# Nanobody edits against a bacterial DNA polymerase: worked steps

The target is a DNA-directed DNA polymerase from Pseudomonadota, possibly one domain of it, and the binder is a nanobody. Both the structures and the binding outcomes described here are computed predictions; none has been measured.

Target, numbered sequentially from its first residue: MRYVVLDTETTGLNVDDGHRVIEIGCVEIENRSLTGREYHQKINPVREVDKGAEEIHGMNAAQLKIYPKFEGIVEEFIEFIEGATLIIHNAEFDKGFLDAELTRAGKCELNEICNKIIDSLKLARELHPMKKASLDALCIRGRY

Starting nanobody, numbered the same way: EVQLVESGGGLVQAGGSLRLSCVASGIDLENARMAWYRQPPGNERDWVATISPRTTNYADSVKGRFTVSRDNAKNTLYLQMNSLEPEDTATYYCWDLNKEIWGQGTLVTVSS

Predicted structure:
């Protein structure tokens, strides 16, 4: 079973306000171990980055202009995740943003591309409801 | 030391063809994720094409006219440009997406 741990960074919090993905990070897991295969890409959102988001991840629109737009990397991203089970911290957030980007690029939504999506935060809360559930405990890269 | 050196630019008439080269040093090109960008006079750099080991993508403005490829034995990335238009006039750059380095650029001028 092929798993992909997936993270994003964005220009802001609400996809319905026109916020965009600015960074995608993926690491592959197979047979319960890291394969060493990774995908990492910063993306030109072609818009401003909200001040609050910049304070968290350190990136602004000027820095991001040199990177490809999402359309320039979408085929490689799909190739990396196709058929995999995705593991995403607080998955509703990242799925919402990625579905919007995929739709703008004329592609299928995430659930039609990958096998399924596991929300690692939700799973951690179900396993250890009385303990701190955090990215540190799951060895998943943090965000916000 | 990691370097990208573009060449093959020049003056060409509309409808003509050119092949640009990007010689990579210190990069395993076979497994690299590479892109071509261009900067028209007085404008910002704009994405042209991306190539990874298993995928290629093209900007709509160049689809069907431009082809990106690589020769792993020569560690060289190519951009074949056909049916050139005056709007293709720009300095063309190759770029390594993972190492985030640029070449120096090569100028293409398409005359009408």
């Amino acid at each position: 079973m092929r798993y992909v741990v997936l993270d994003t960074e964005t220009t802001g919090l609400n996809v319905d306000d026109g916020h965009r993905v600015i960074e995608i990070g993926c690491v592959e897991i197979e047979n319960r171990s890291l394969t060493g295969r990774e995908y990492h890409q910063k993306i030109n959102p072609v818009r401003e980055v909200d001040k609050g988001a910049e304070e968290i991840h350190g990136m602004n629109a000027a820095q991001l202009k040199i990177y490809p737009k999402f359309e320039g990397i979408v085929e490689e991203f799909i190739e990396f995740i196709e058929g995999a089970t995705l593991i995403i911290h607080n998955a509703e957030f990242d799925k919402g943003f990625l579905d919007a980007e995929l739709t703008r690029a004329g592609k299928c939504e995430l659930n039609e591309i990958c096998n399924k999506i596991i929300d690692s935060l939700k799973l951690a809360r179900e396993l250890h409801p009385m303990k701190k559930a955090s990215l540190d405990a799951l060895c998943i890269r943090g965000r916000y | 030391e990691v370097q990208l050196v573009e060449s093959g630019g020049g003056l060409v008439q509309a409808g003509g063809s050119l092949r640009l080269s990007c010689v990579a040093s210190g990069i395993d090109l076979e497994n690299a994720r590479m892109a071509w960008y261009r900067q028209p006079p007085g404008n910002e750099r704009d994405w042209v094409a991306t190539i990874s080991p298993r995928t290629t993508n093209y900007a709509d403005s160049v689809k069907g006219r431009f082809t990106v490829s690589r020769d792993n034995a020569k560690n060289t990335l190519y951009l074949q440009m056909n049916s050139l238009e005056p709007e293709d006039t720009a300095t063309y750059y190759c770029w390594d997406l993972n190492k985030e380095i640029w070449g120096q650029g090569t100028l293409v001028t398409v005359s009408s």

## 1. Asn57His

The starting design is the first reference, meaning the best design so far. Its Asn57, in CDR2, hydrogen-bonds to the backbone of the target's Glu71 and packs against the target's Gly72 and Glu75. What happens when the edit Asn57His puts a ring here?

Result: The edit is predicted to be strongly deleterious, and the starting design remains the reference. The model finds no placement of His57 that it trusts, so its contacts can't be read. A likely reason is size: histidine is bulkier than asparagine.

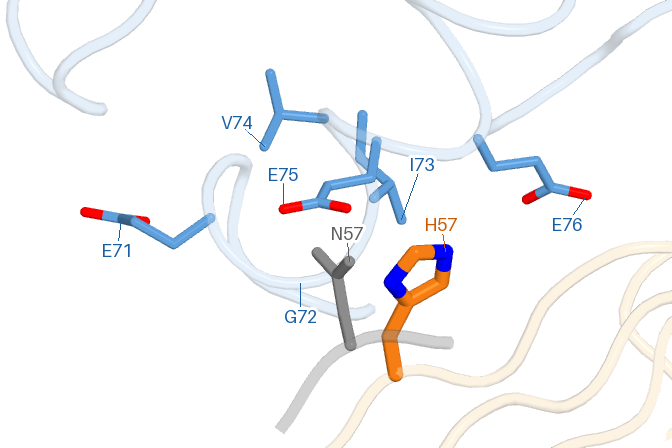
Close-up of Asn57His near the target's Glu71, Gly72 and Glu75, with the old side chain gray, the new one orange and the target's residues blue. Here and below, any dashes link polar atoms that lie close in one sampled model; some don't hold up in repeat predictions, and the text doesn't count them.

## 2. Thr50Val/Ser52Thr

Two CDR2 residues change together. In the reference, Thr50 hydrogen-bonds to the backbone of the target's Gly72, and Ser52 packs against the target's Glu76. Does trading a hydroxyl for a methyl at 50, while adding a methyl at 52, help or hurt?

Result: The double edit is a better predicted binder and becomes the new reference. Val50 gives up the hydrogen bond but packs on Gly72, and Thr52 still packs on Glu76. Elsewhere, the binder's Asp46 gains a salt bridge with the target's Lys69, Trp47 packs on that same lysine, and Asn57 adds a hydrogen bond to the backbone of Gly72. These gains probably outweigh the lost bond, though the two edits can't be credited separately.

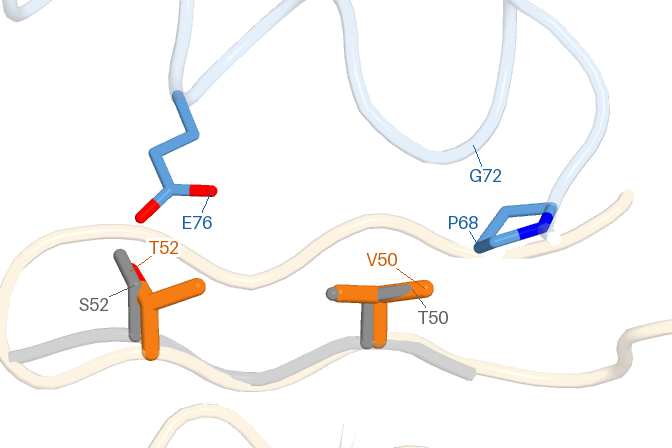
Close-up of Thr50Val/Ser52Thr with the target's Pro68, Gly72 and Glu76.

## 3. Thr56His/Glu100Phe

Thr56, in CDR2, makes only slight contact with the target's Glu75. Glu100, in CDR3, hydrogen-bonds to the target's Tyr67 and packs against it. Can an aromatic ring at 100 stand in for the acid, with histidine at 56?

Result: Predicted affinity decreases sharply, so the reference is unchanged. Phe100 still packs on Tyr67, and the binder's Leu97 packs more firmly on Pro68, but His56 holds no steady contact and Asn57 loses both its hydrogen bond to Gly72 and its packing there. Phenylalanine's side chain can't form the hydrogen bond that Glu100 made, which may be part of the cost; the share due to His56 is unknown.

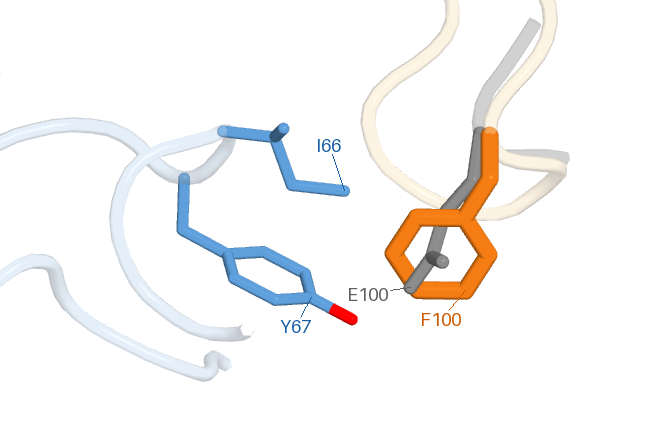
Close-up of Glu100Phe with the target's Ile66 and Tyr67.

## 4. Arg33Val/Leu97Thr

Arg33, in CDR1, hydrogen-bonds to the target's Gln41 and both packs against and forms a salt bridge with the target's Glu76. Leu97, in CDR3, lightly grazes Gln41 and Pro68. What if both become smaller, uncharged residues?

Result: This is a much poorer predicted binder, and the reference stays. Neither new side chain is placed with confidence. Valine carries no charge to pair with Glu76, a plausible reason for the drop, but the effect of Thr97 isn't separated from it.

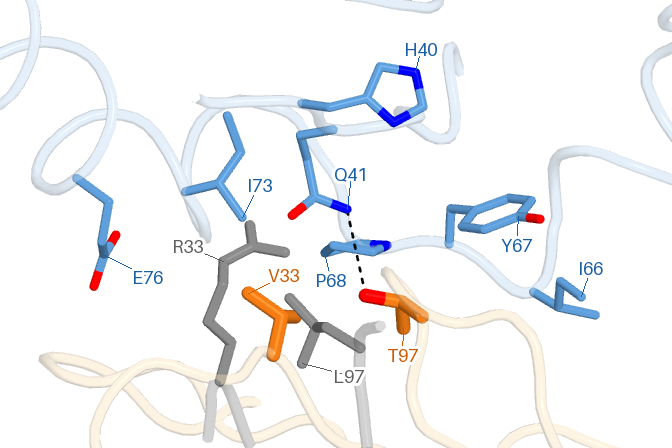
Close-up of Arg33Val/Leu97Thr with the target's Gln41, Pro68 and Glu76 among the residues drawn.

## 5. Arg54Lys

Arg54, in CDR2, packs on the target's Glu79 and forms a salt bridge with it, although the target's Arg37, of like charge, is close by. Is one positive side chain as good as another here?

Result: The edit is predicted to be roughly neutral, and the reference is kept. Lys54 repeats the salt bridge and packing with Glu79 and sits near Arg37 just as before, while Asn57 loses its hydrogen bond to the backbone of Gly72. The retained positive charge probably explains why so little changes.

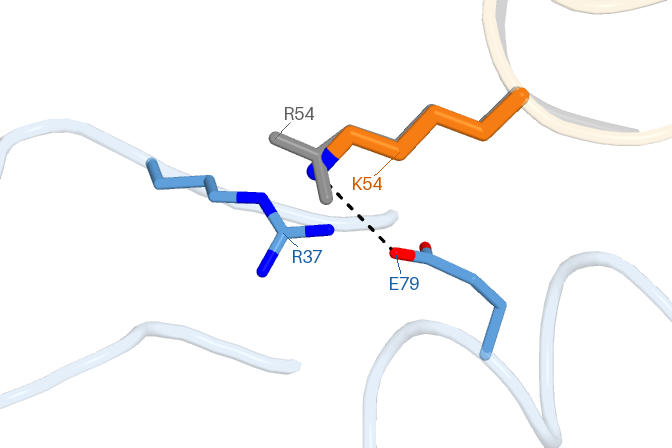
Close-up of Arg54Lys with the target's Arg37 and Glu79.

## 6. Val50Thr/Asn57Asp

Val50 packs on the target's Gly72. Asn57 now hydrogen-bonds to the backbone of both Glu71 and Gly72, and packs against Gly72 and Glu75. What does it mean to restore threonine at 50 and put an acid at 57?

Result: The modelled interaction gets much weaker, and the reference stands. Thr50 makes only glancing contact with Pro68 and Gly72, and Asp57 keeps just its packing on Gly72. The salt bridge from Asp46 to Lys69 and the packing of Trp47 on that lysine also vanish. A negative charge near the target's Glu71 and Glu75 is likely unwelcome, but the pair can't be untangled.

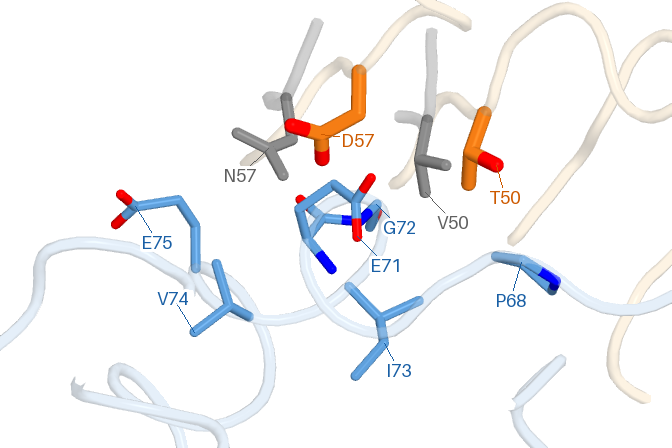
Close-up of Val50Thr/Asn57Asp with the target's Glu71, Gly72 and Glu75 among the residues drawn.

## 7. Asn57Ile/Leu97Lys

Here Asn57, with its backbone hydrogen bonds to Glu71 and Gly72, becomes greasy, and Leu97, which brushes Gln41 and Pro68, becomes charged. Does swapping the character of both positions pay?

Result: The double edit is expected to hurt badly, so the reference doesn't move. Neither Ile57 nor Lys97 gets a reliable position in the model. Isoleucine's side chain can't hydrogen-bond as asparagine's does, which may contribute; Lys97 may matter as well.

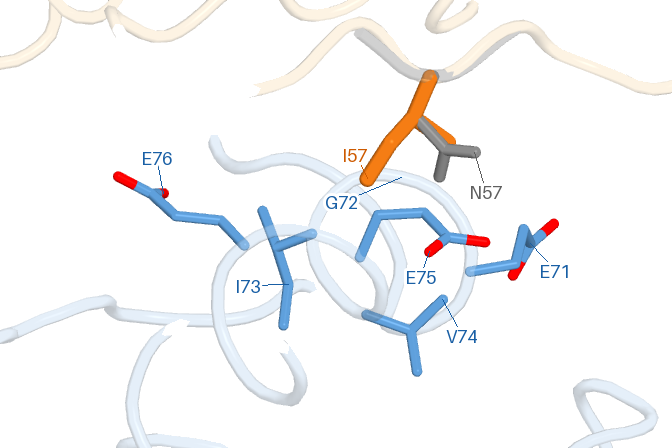
Close-up of Asn57Ile, laid onto the earlier design's pose, with the target's Glu71, Gly72 and Glu75 among the residues drawn.

## 8. Thr52Ile/Glu100Ser

Thr52 packs on the target's Glu76, while Glu100 hydrogen-bonds to and packs on Tyr67. Can a larger, nonpolar residue at 52 be combined with a small polar one at 100?

Result: Far poorer predicted binding follows, and the reference is retained. The model commits to no contacts for either residue. Serine is shorter than glutamate and uncharged, so it probably replaces Glu100 poorly, yet Ile52 could be equally at fault.

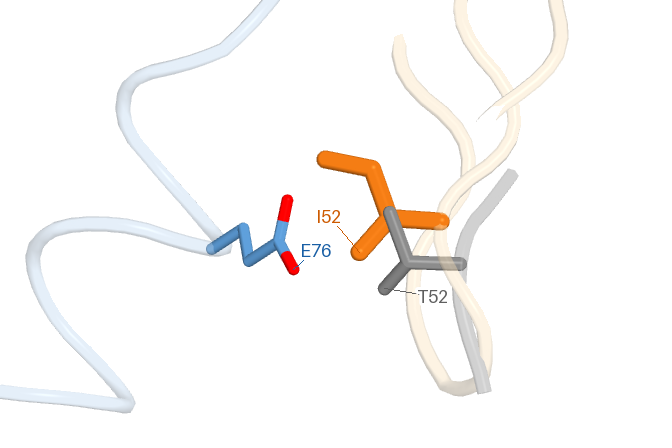
Close-up of Thr52Ile with the target's Glu76.

## 9. Arg33Gly/Thr52Val

Both edited residues face the target's Glu76: Arg33 through a salt bridge and packing, along with its hydrogen bond to Gln41, and Thr52 through packing alone. What remains if one loses its side chain and the other its hydroxyl?

Result: Predicted affinity falls steeply; the reference is unchanged. No dependable contacts emerge for Gly33 or Val52. Glycine has no side chain with which to answer Glu76's charge, a probable factor, while the role of Val52 stays open.

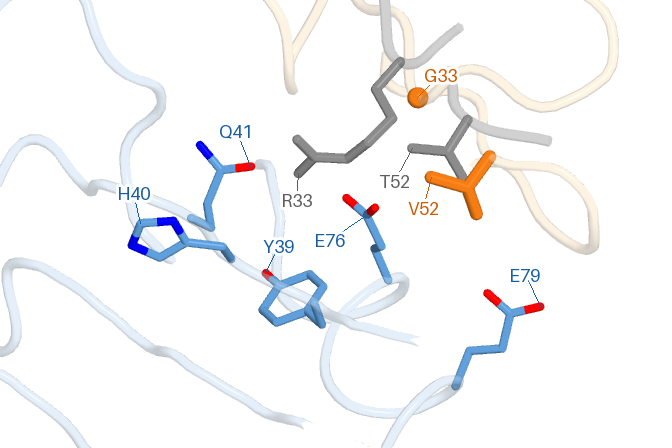
Close-up of Arg33Gly/Thr52Val with the target's Gln41, Glu76 and Glu79 among the residues drawn.

## 10. Arg33Tyr/Glu100Val

Arg33 binds Gln41 and Glu76, and Glu100 binds Tyr67. Could tyrosine at 33 offer enough bulk and polarity to replace arginine while valine takes over at 100?

Result: The variant is a much poorer predicted binder and isn't carried forward. Both new residues lack a confident placement. Each edit removes a charged side chain that had a polar partner on the target, and either loss, or both, may be responsible.

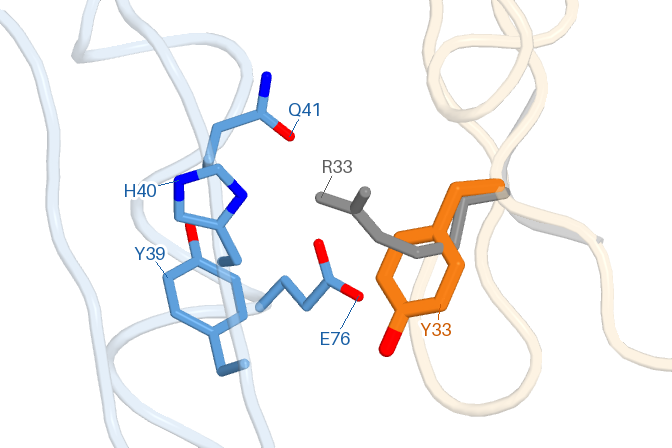
Close-up of Arg33Tyr, laid onto the earlier design's pose, with the target's Gln41 and Glu76 among the residues drawn.

## 11. Thr52Arg/Glu100Asn

Thr52 packs on an acidic residue, Glu76, so a positive charge there looks reasonable on paper. Glu100, the partner of Tyr67, becomes asparagine, which is polar but shorter. Does the pair help?

Result: It is predicted to be strongly deleterious, leaving the reference in place. The model is unsure where Arg52 and Asn100 sit. Arginine is much larger than threonine, so crowding is one possible cause, but Asn100 may share the blame.

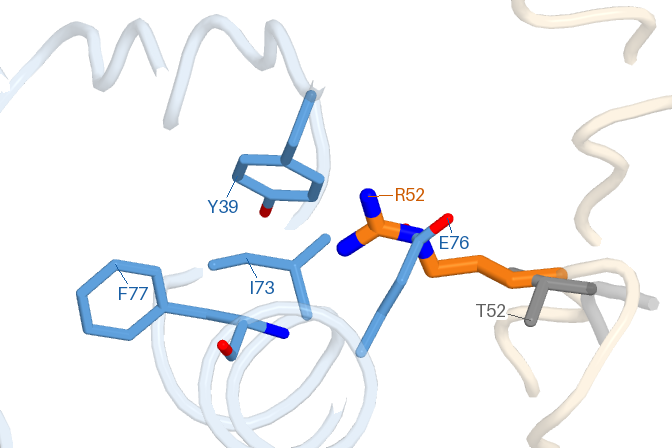
Close-up of Thr52Arg, laid onto the earlier design's pose, with the target's Ile73 and Glu76 among the residues drawn.

## 12. Asn57Ser

Asn57 holds the backbone of Glu71 and Gly72 by hydrogen bonds and packs on Gly72 and Glu75. What does a smaller polar residue do in its place?

Result: The modelled interaction gets stronger, and this design becomes the new reference. Yet Ser57 shows only packing on Gly72, with the hydrogen bonds and the Glu75 contact gone. The listed contacts therefore don't explain the gain; serine's smaller size may ease the fit.

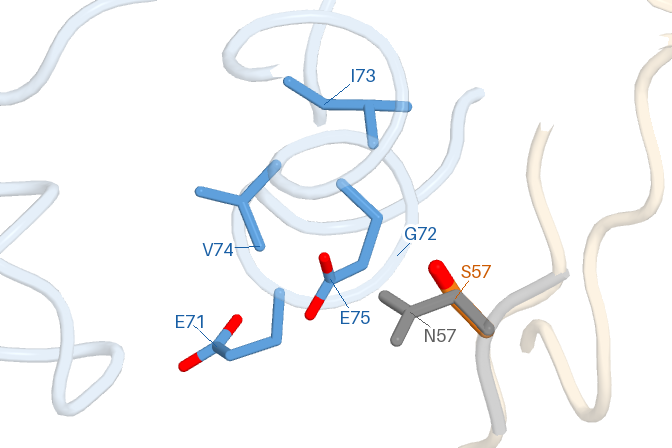
Close-up of Asn57Ser with the target's Glu71, Gly72 and Glu75 among the residues drawn.

## 13. Arg33Leu

Arg33 again, this time edited alone. It still hydrogen-bonds to Gln41 and pairs with Glu76. Can leucine, sizeable but uncharged, do the job?

Result: The edit is expected to hurt severely, and the reference holds. Leu33 has no trustworthy placement. With no second edit to confuse matters, the loss belongs to this position, probably because leucine can't form a salt bridge with Glu76.

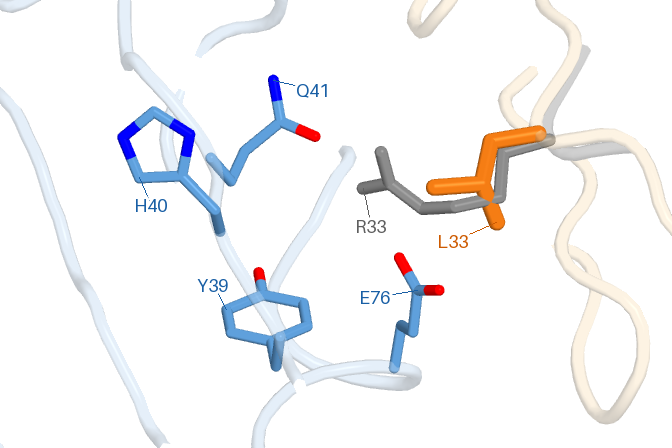
Close-up of Arg33Leu, laid onto the earlier design's pose, with the target's Gln41 and Glu76 among the residues drawn.

## 14. Ser57Val

Ser57 packs on the target's Gly72. Valine is only a little larger, but nonpolar. Does polarity matter at this position?

Result: Predicted affinity decreases greatly, so serine stays in the reference. Val57 packs on Glu75 instead of Gly72. A nonpolar side chain against a charged one is a poor match, which may account for the loss.

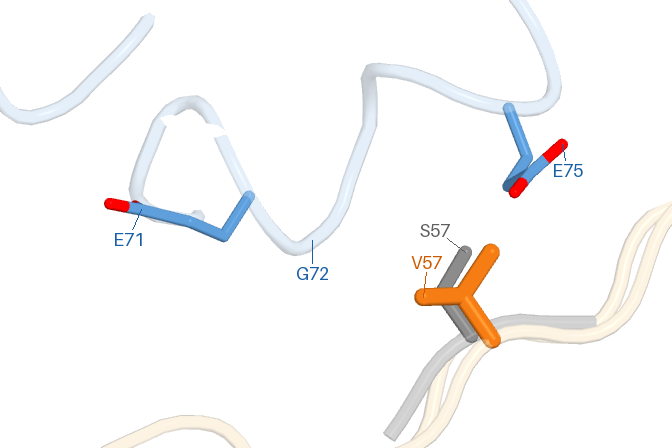
Close-up of Ser57Val with the target's Glu71, Gly72 and Glu75.

## 15. Thr55His/Ser57Tyr

Thr55, in CDR2, packs against three acidic target residues, Glu75, Glu76 and Glu79. Ser57 packs on Gly72. Is there room for a ring at each position?

Result: The outcome is a far poorer predicted binder, and the reference remains. Neither ring settles into a confident position. Both replacements are much larger than the originals, so crowding is a fair inference, with no way to divide it between them.

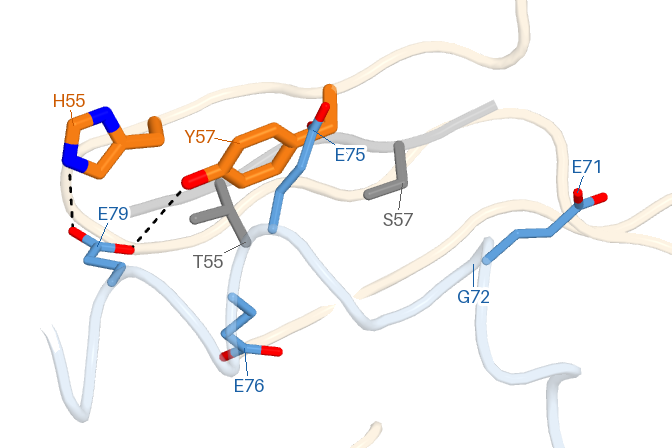
Close-up of Thr55His/Ser57Tyr with the target's Gly72, Glu75, Glu76 and Glu79 among the residues drawn.

## 16. Tyr58Leu/Leu97Met

Tyr58, at the end of CDR2, has no steady contact with the target. Leu97 lightly touches Gln41 and Pro68. What comes of leucine at 58 and the more flexible methionine at 97?

Result: The pair is predicted to be beneficial and becomes the new reference. Leu58 still makes no steady contact, while Met97 keeps its light touches and adds one to the target's Ile73. The binder's Trp95 also packs on Tyr67. Extra nonpolar contact may help, but how much each edit contributes is unknown.

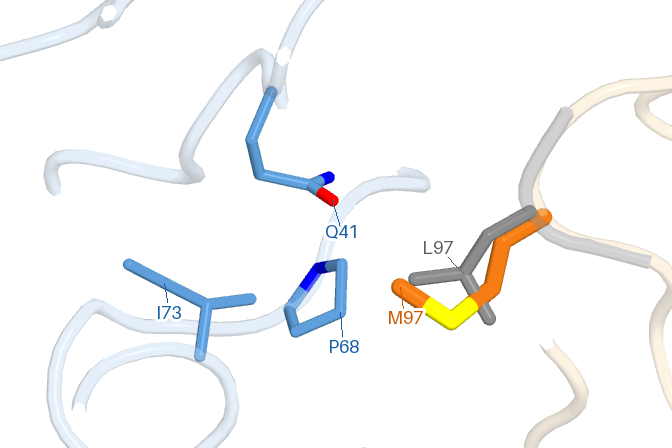
Close-up of Leu97Met with the target's Gln41, Pro68 and Ile73.

## 17. Ser57Lys/Met97Asn

Ser57 packs on Gly72, with acidic target residues nearby. Met97 lightly touches Gln41, Pro68 and Ile73. Does a positive charge at 57 help, alongside a polar residue at 97?

Result: The modelled interaction gets much weaker, and the reference is unchanged. No reliable contacts appear for Lys57 or Asn97. Lysine is far longer than serine, and asparagine is a weaker match than methionine for nonpolar neighbours; either could be the cause.

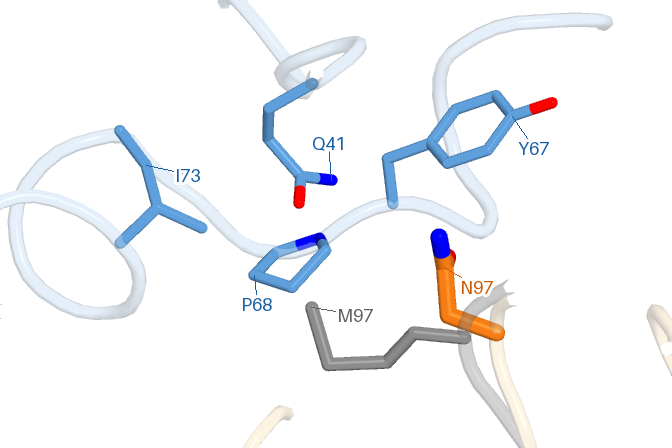
Close-up of Met97Asn, laid onto the earlier design's pose, with the target's Gln41, Pro68 and Ile73 among the residues drawn.

## The best design

The best predicted binder is the reference from step 16. It combines Thr50Val, Ser52Thr, Asn57Ser, Tyr58Leu and Leu97Met, and is predicted to bind far better than the starting design.

Final nanobody: EVQLVESGGGLVQAGGSLRLSCVASGIDLENARMAWYRQPPGNERDWVAVITPRTTSLADSVKGRFTVSRDNAKNTLYLQMNSLEPEDTATYYCWDMNKEIWGQGTLVTVSS

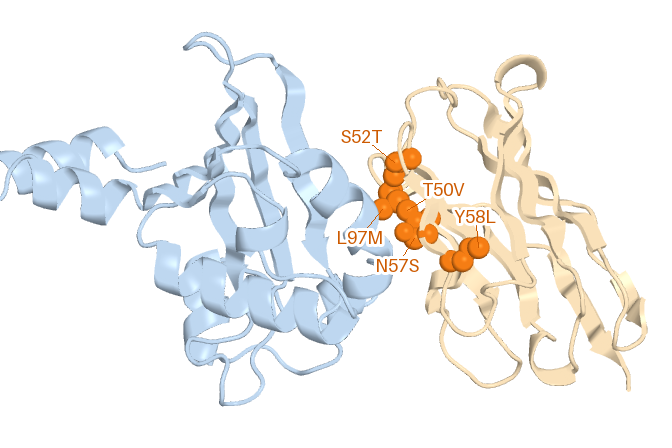
The whole final complex, with the target pale blue, the binder pale orange and the side chains that differ from the start shown as orange spheres.

## What this target wants from a binder

The predictions favor matching charge with charge. The target's site is rich in acids, and Arg33 answers Glu76 while also reaching Gln41. Every replacement tried at 33 does badly, and leucine does so alone, so this arginine is the clearest residue to keep. At 54, facing Glu79, arginine and lysine are predicted to serve about equally well. On the other side, the binder's Glu44 and Asp46 pair with the target's Lys65 and Lys69.

Position 57, beside Gly72, favors a small polar residue. Serine is predicted to beat asparagine, while histidine and valine each fail alone. Aspartate, isoleucine, tyrosine and lysine fail in pairs, so their individual costs are less certain.

The remaining lessons are more tentative, because they come from paired edits. Val50 and Thr52 arrive together in a better design, and no later change at either position helps. Glu100, the partner of Tyr67, is best left alone: phenylalanine, serine, valine and asparagine all appear in much poorer designs. At 97, near Pro68 and Ile73, methionine belongs to an improved pair, whereas threonine, lysine and asparagine appear only in failing ones. Thr55, packed among three glutamates, is also better not exchanged for a bulky ring.

Above all, the predictions advise against removing Arg33's charge or placing bulky or nonpolar side chains at 57. They also carry a caution: the step from asparagine to serine loses visible contacts yet is predicted to improve binding, so a longer set of contacts doesn't guarantee a better design.